Engineer: The target is a glutaredoxin domain-containing protein from Tylenchomorpha.

Target sequence: MGAAESKLSEKVDEKGIKKEIGECPVVIYTKSECGYCKMAKDLLEKERINYREHELGHLQREDPETYQKRVNGLVYITRHKTMPQVFICESFIGGFTELNKLAQEGKLKEEISRSNSSSIYWHHHSSFSNSC

Starting nanobody, numbered sequentially along its chain: QVQLQESGGGLVQPGGSLRLSCAASGFTFSESPMYWVRQAPEKGLEWVSVILAYSGKTYYADSVKGRFTVSRDNAKNTLYLQMNSLKPEDAAQYYCAKYLILGPSDRELVRGQGTQVTVSS

Here is the predicted structure of the unmutated complex.
């Protein structure tokens, strides 16, 4: 790891994002006032799929420098700027449109089953951010 | 170009053990989640296990949980599957696999030629 990588880590939180996308078979990044983010979470909850949410909107207001480093980390990994950003087994699958396409094709639980031995996840609480 | 080469299969008695290896090249192995899948005669492809690239977390099909252990050696670009307490229903062609990401919503499962595991007394 050289000096160039040190400079990148000051502006891009790639390692933080990589750690986070491995926390759960399904990880979603969202922002404030995001209709597609709500739709993606509603879809996952309807399918009873456990997921970890990283909501970045609050950070944009409270710590903009950290917010920018995390968004830069996401763009570095996915090449996409828009929210939500959905990961299954550390693989970026896209946003709501892509998640919904998997669900409509009957492939969403197939993708989750490949990442987890149980075919059923539950989410009985309004928030799921700390459990997998 | 992604290349995956499985080895380590063979004939084993019920209750026995085997260790499969998968040599990988043509992609950044350390950044790819890696899978084991298997196929018995006249059956579809069955998922067996996954090991995540960044977290290193592992997940298993219920049928093998507690008996199989997936691992990886990023320095050697090699994926392993330790199979213990083998049963006749574990007999299959075993493949290591990864997803090739072609775009958003566009991914393809790529596997090697496989290695045969036979369980008989």

Analyst: Every structure and binding change discussed here is a computational prediction, not an experimental observation.

Engineer: The first design combines Ser55His and Lys57Asn in the nanobody's CDR2. How does it fare?

Analyst: The pair is predicted to be deleterious. In the starting design, Ser55 rests against the target's Gly22 and hydrogen bonds to its backbone and to target Glu90, while Lys57 bonds to the backbone of target Glu23. The mutant has no reliable docked structure, and neither mutation can be blamed individually.

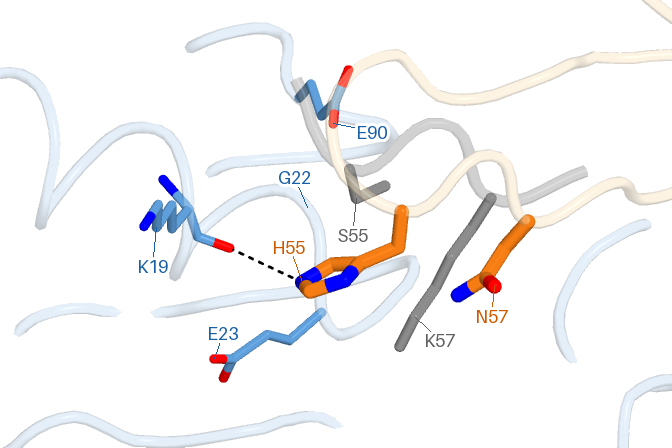
Ser55His and Lys57Asn near target Lys19, Gly22, Glu23 and Glu90, with old side chains in gray, new ones in orange and target residues in blue. Throughout, dashed lines are the polar contacts of just the one model drawn; a bond that most other predictions lack is treated as absent in the text.

Engineer: What about Val50His, also in CDR2 of the starting design?

Analyst: The predicted effect is negative. Val50 sits against Ser115 in a target loop. Histidine is larger and more polar and may fit that spot poorly, although its placement is uncertain.

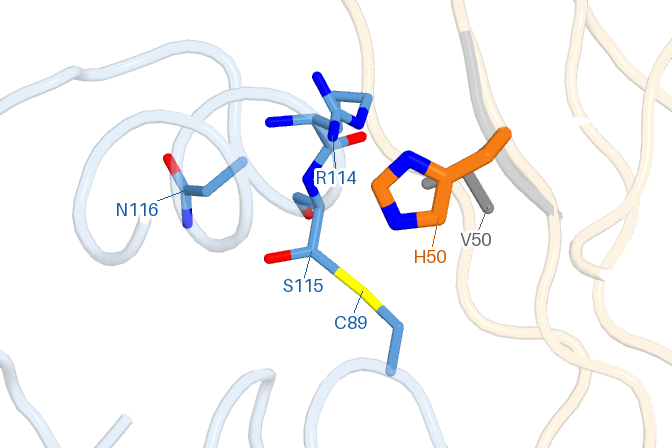
Val50His overlaid on the earlier pose, beside target Cys89, Arg114, Ser115 and Asn116.

Engineer: And Ser55Thr on its own?

Analyst: That is predicted to be beneficial, and it becomes the best design so far. Threonine keeps serine's packing and hydrogen bond with target Gly22 but loses the bonds to Glu90. Elsewhere, binder Tyr35 and Pro104 stop packing against target Arg114 and Glu98, respectively. These losses do not explain the gain. Perhaps the branched side chain steadies the loop while retaining a hydroxyl.

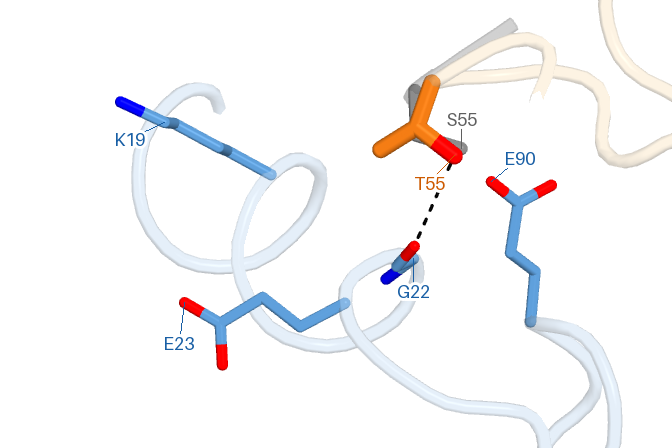
Ser55Thr with target Lys19, Gly22, Glu23 and Glu90.

Engineer: Carrying Thr55 forward, what does Leu52Asp do in CDR2?

Analyst: It is predicted to be strongly deleterious. Leu52 lies against the target's Gly22, Cys89 and Glu90, bridging the end of a helix and a loop. The mutant cannot be placed with confidence, but aspartate plausibly gives up that nonpolar packing and brings a negative charge close to Glu90.

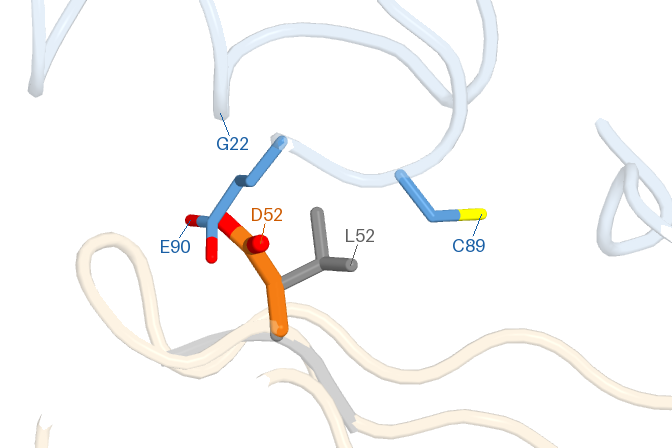
Leu52Asp overlaid on the earlier pose, near target Gly22, Cys89 and Glu90.

Engineer: How about the opposite charge, Leu52Lys?

Analyst: Its predicted effect is also strongly negative, and no dependable pose emerges. Lysine could in principle pair with target Glu90, so repulsion alone is an unlikely explanation for both results. The patch that leucine covers seems to prefer a nonpolar partner.

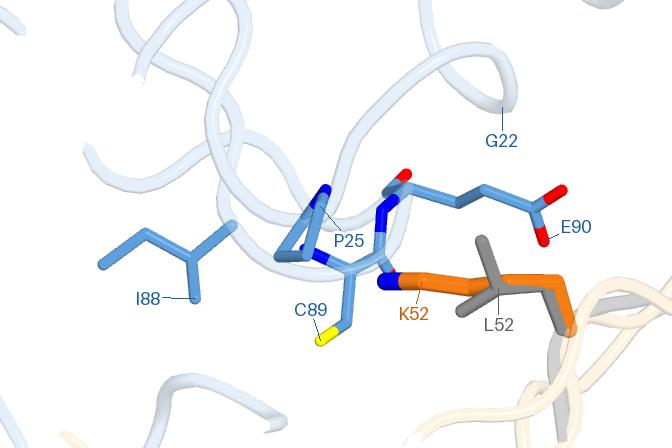
Leu52Lys overlaid on the earlier pose, among target Gly22, Pro25, Ile88, Cys89 and Glu90.

Engineer: What happens with Pro33Met in CDR1?

Analyst: A large negative effect is predicted. Pro33 only grazes the target's Cys89, Glu90 and Ser91, and methionine's contacts are unresolved. The longer side chain may crowd the interface, or CDR1 may depend on proline's rigidity.

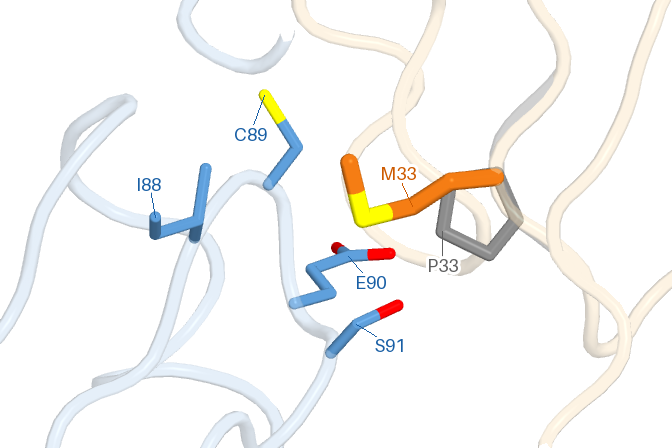
Pro33Met overlaid on the earlier pose, beside target Ile88, Cys89, Glu90 and Ser91.

Engineer: And Gly103Ser together with Asp106Ser, in CDR3?

Analyst: This design is predicted to be neutral. Neither position makes a lasting contact with the target before or after, which fits the lack of change. The design with Ser55Thr alone remains the best so far.

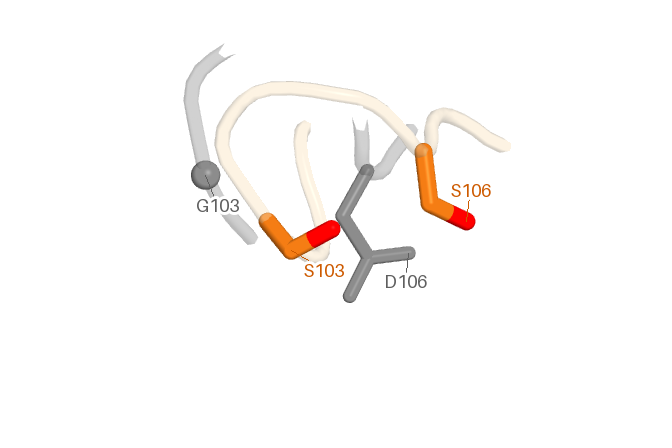
Gly103Ser and Asp106Ser, with no target residue close enough to draw.

Engineer: Back in CDR2, how do Tyr54Arg and Tyr59Asn do together?

Analyst: They are predicted to be strongly deleterious. Tyr54 packs against target Lys18, Ile21 and Glu90, and its backbone hydrogen bonds to Glu90. Tyr59 leans on target Pro25. Removing both rings probably costs broad packing surfaces, but the new arrangement is uncertain and the two effects cannot be separated.

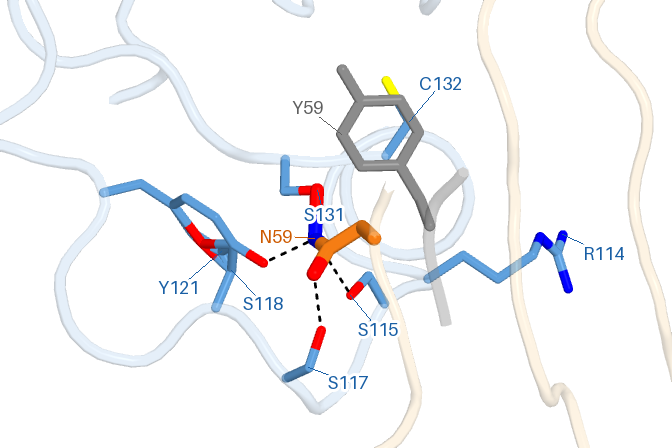
Tyr59Asn with target residues including Arg114, Ser115, Ser117 and Ser118.

Engineer: What does the single mutation Tyr54Asp give?

Analyst: The predicted effect is strongly negative. There is no trustworthy pose, but aspartate is probably too short and polar to replace the ring against target Ile21 and Lys18. Although that lysine offers a positive charge, the target's Glu90 is also close and may repel it.

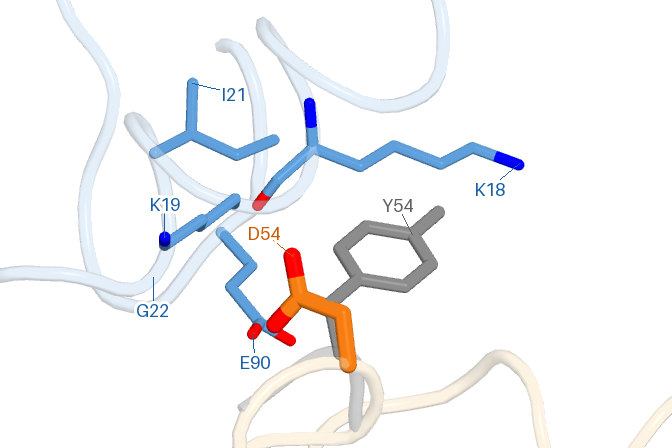
Tyr54Asp overlaid on the earlier pose, near target Lys18, Lys19, Ile21, Gly22 and Glu90.

Engineer: How does Ser32Ala in CDR1 fare alongside Ser105Ala in CDR3?

Analyst: The combination is predicted to be beneficial, so both join Thr55 in the best design so far. Position 32 has no steady target contact as either residue. Ser105 touches Glu98 on a target helix, and Ala105 keeps that contact while also reaching Lys101. A methyl group may suit the carbon stretches of those charged side chains, but either mutation could account for the gain.

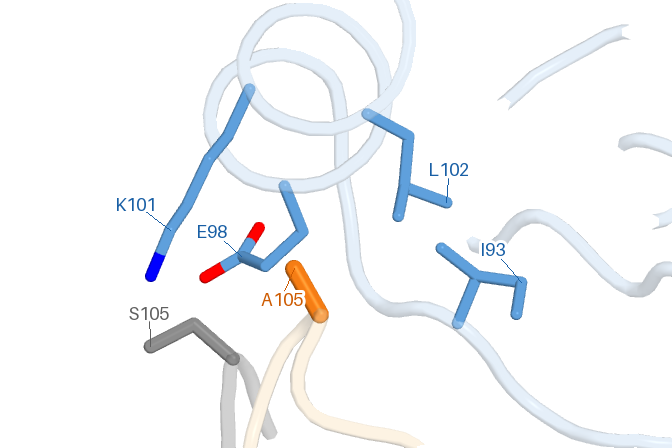
Ser105Ala with target Ile93, Glu98, Lys101 and Leu102.

Engineer: On that new background, what about Ala53Lys with Tyr54Ser in CDR2?

Analyst: That design is predicted to be strongly deleterious. Both original residues hydrogen bond to target Glu90 through their backbones, and the mutant has no well-defined placement. Serine presumably forfeits the ring's packing against target Lys18 and Ile21, and lysine may add a penalty of its own.

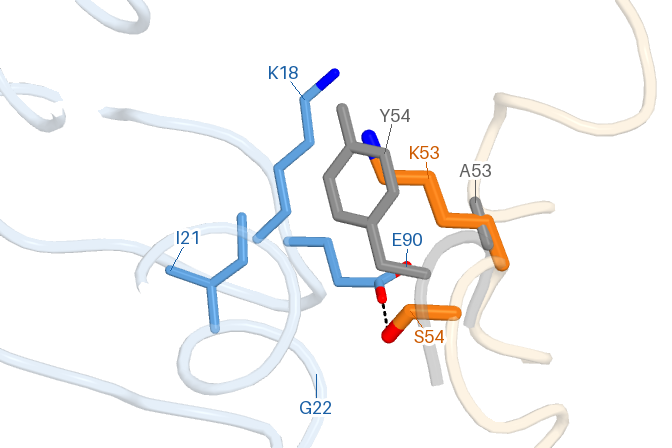
Ala53Lys and Tyr54Ser near target Lys18, Ile21, Gly22 and Glu90.

Engineer: Suppose Ala53Lys is paired with Pro104Lys in CDR3 instead?

Analyst: Again the predicted effect is strongly negative. Lys53 keeps the backbone bond to target Glu90 and adds packing there. Pro104 only brushes target Ile93 and Glu98, whereas Lys104 lies against Glu98 and forms a salt bridge with it. However, the pose shifts, and binder Thr55 trades its hydrogen bond to the Gly22 backbone for one to Glu90. That rearrangement, or the loss of proline's stiffness, may outweigh the new charge pair.

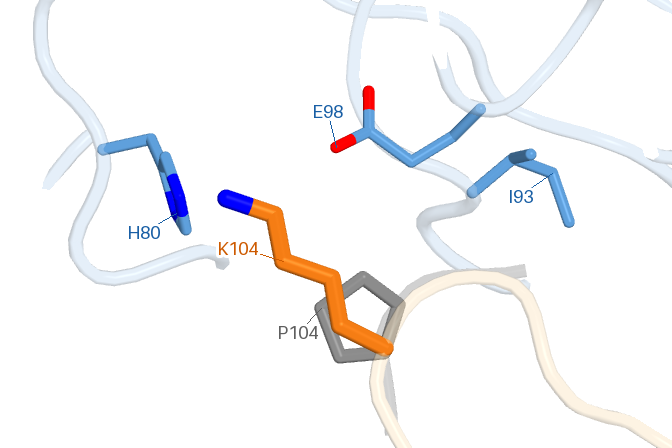
Pro104Lys with target His80, Ile93 and Glu98.

Engineer: What does Leu52Asn do in CDR2?

Analyst: It is predicted to be strongly deleterious. Leucine's contacts with target Gly22, Cys89 and Glu90 give way to an uncertain pose. Asparagine is uncharged and fairly close to leucine in size, which suggests that polarity is unwelcome here even without a charge.

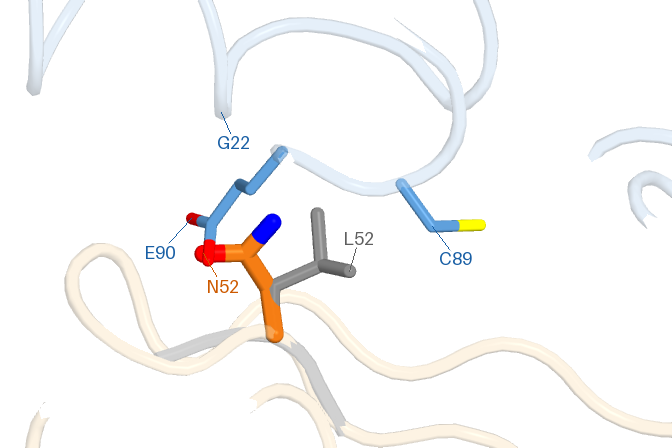
Leu52Asn overlaid on the earlier pose, beside target Gly22, Cys89 and Glu90.

Engineer: And Leu52Phe?

Analyst: The predicted effect is positive, making this the best design so far. The pose shifts, and phenylalanine keeps leucine's contacts with target Gly22, Cys89 and Glu90 while also reaching Cys24. A larger side chain that is still nonpolar appears to fill the patch more completely.

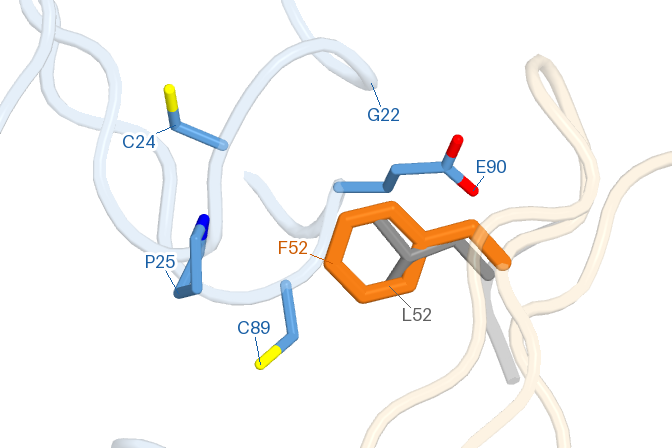
Leu52Phe among target Gly22, Cys24, Pro25, Cys89 and Glu90.

Engineer: With Phe52 carried forward, how does the neighboring Ala53Asn fare?

Analyst: A strongly negative effect is predicted. Ala53 bonds to target Glu90 through its backbone, which asparagine could also do, so that contact does not explain the result. The mutant's placement is unreliable, but both designs containing Lys53 also fare poorly, hinting that the loop works best with a small residue here.

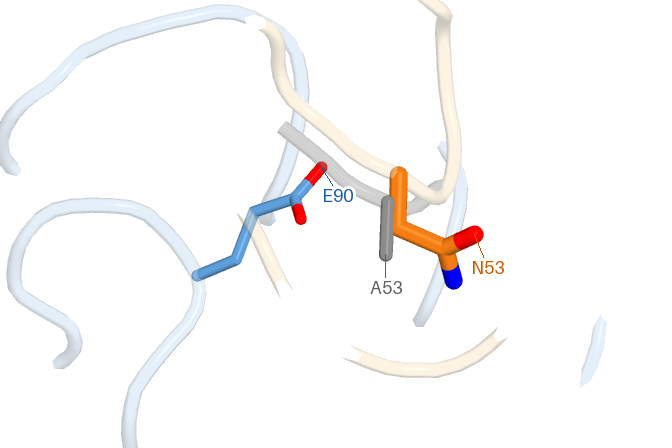
Ala53Asn next to target Glu90.

Engineer: What about Phe52Tyr?

Analyst: It is predicted to be strongly deleterious. Tyrosine still meets target Gly22, Cys89 and Glu90 but loses Cys24, and a new hydrogen bond from binder Tyr99 to target Arg114 does not compensate. The only chemical addition is a hydroxyl, which may be costly to bury, in line with the other polar residues at this position.

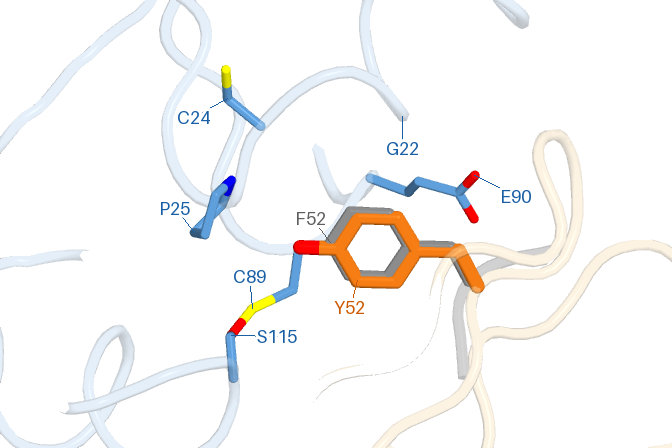
Phe52Tyr with target Gly22, Cys24, Pro25, Cys89, Glu90 and Ser115.

Engineer: And Phe52Tyr combined with Pro104Gly in CDR3?

Analyst: Against the best design so far, the predicted effect is strongly negative. Tyr52 again loses target Cys24, and binder Tyr99 again bonds to Arg114. Pro104 rests on target Glu98 in this background, while glycine only skims Ile93 and Glu98. Since Phe52Tyr alone carries a large penalty, glycine's share is unclear.

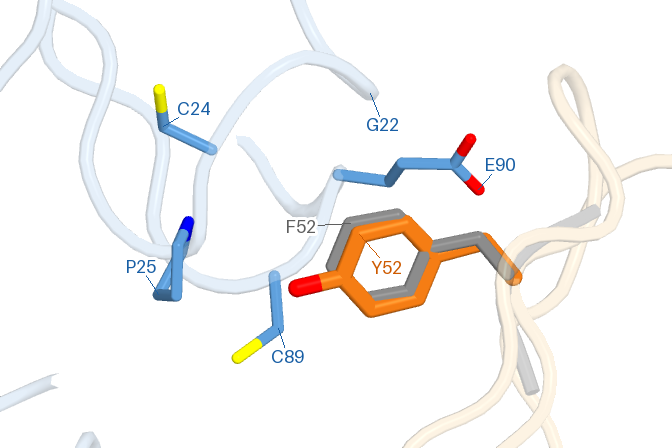
Phe52Tyr in the double mutant, near target Gly22, Cys24, Pro25, Cys89 and Glu90.

Engineer: Which design is best overall?

Analyst: The one carrying Ser32Ala, Leu52Phe, Ser55Thr and Ser105Ala. Together they are predicted to be strongly beneficial relative to the start, and the interface is modelled with confidence.

Final sequence: QVQLQESGGGLVQPGGSLRLSCAASGFTFSEAPMYWVRQAPEKGLEWVSVIFAYTGKTYYADSVKGRFTVSRDNAKNTLYLQMNSLKPEDAAQYYCAKYLILGPADRELVRGQGTQVTVSS

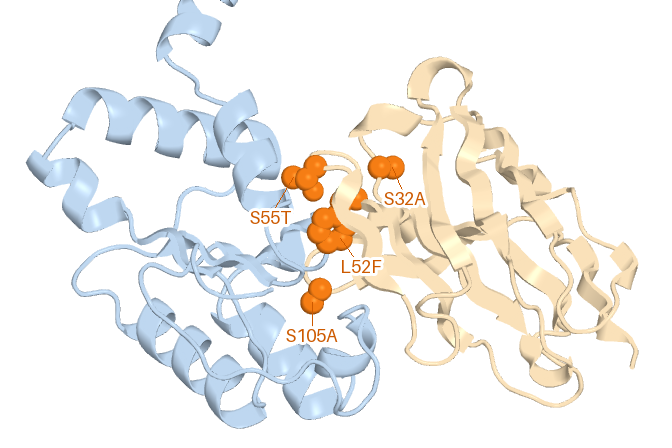
The whole final complex, with the target in pale blue, the binder in pale orange and the side chains of Ala32, Phe52, Thr55 and Ala105 as orange spheres.

Engineer: So what does this target want from a binder?

Analyst: The predictions favor an interface centered on CDR2. Position 52 needs a nonpolar side chain, with phenylalanine the best of those tried against target Gly22, Cys24, Cys89 and Glu90. A small alanine suits 53, tyrosine at 54 covers target Lys18 and Ile21, and threonine at 55 bonds to the Gly22 backbone. In the final model, the backbones at 53, 54 and 55 all hydrogen bond to target Glu90.

Around that core, binder Glu31 and Arg107 form salt bridges with target Lys18 and Glu111, and framework Trp47 lies against target Ser113 and Arg114, though no design tests these. The predictions support keeping the binder's Pro33 and Val50. From paired mutations only, they also support Lys57, Tyr59, Pro104 and the alanines at 32 and 105. They argue against charged or polar groups at 52, even tyrosine's hydroxyl, against enlarging 53 or removing the ring at 54, and against assuming that an extra salt bridge makes a better design.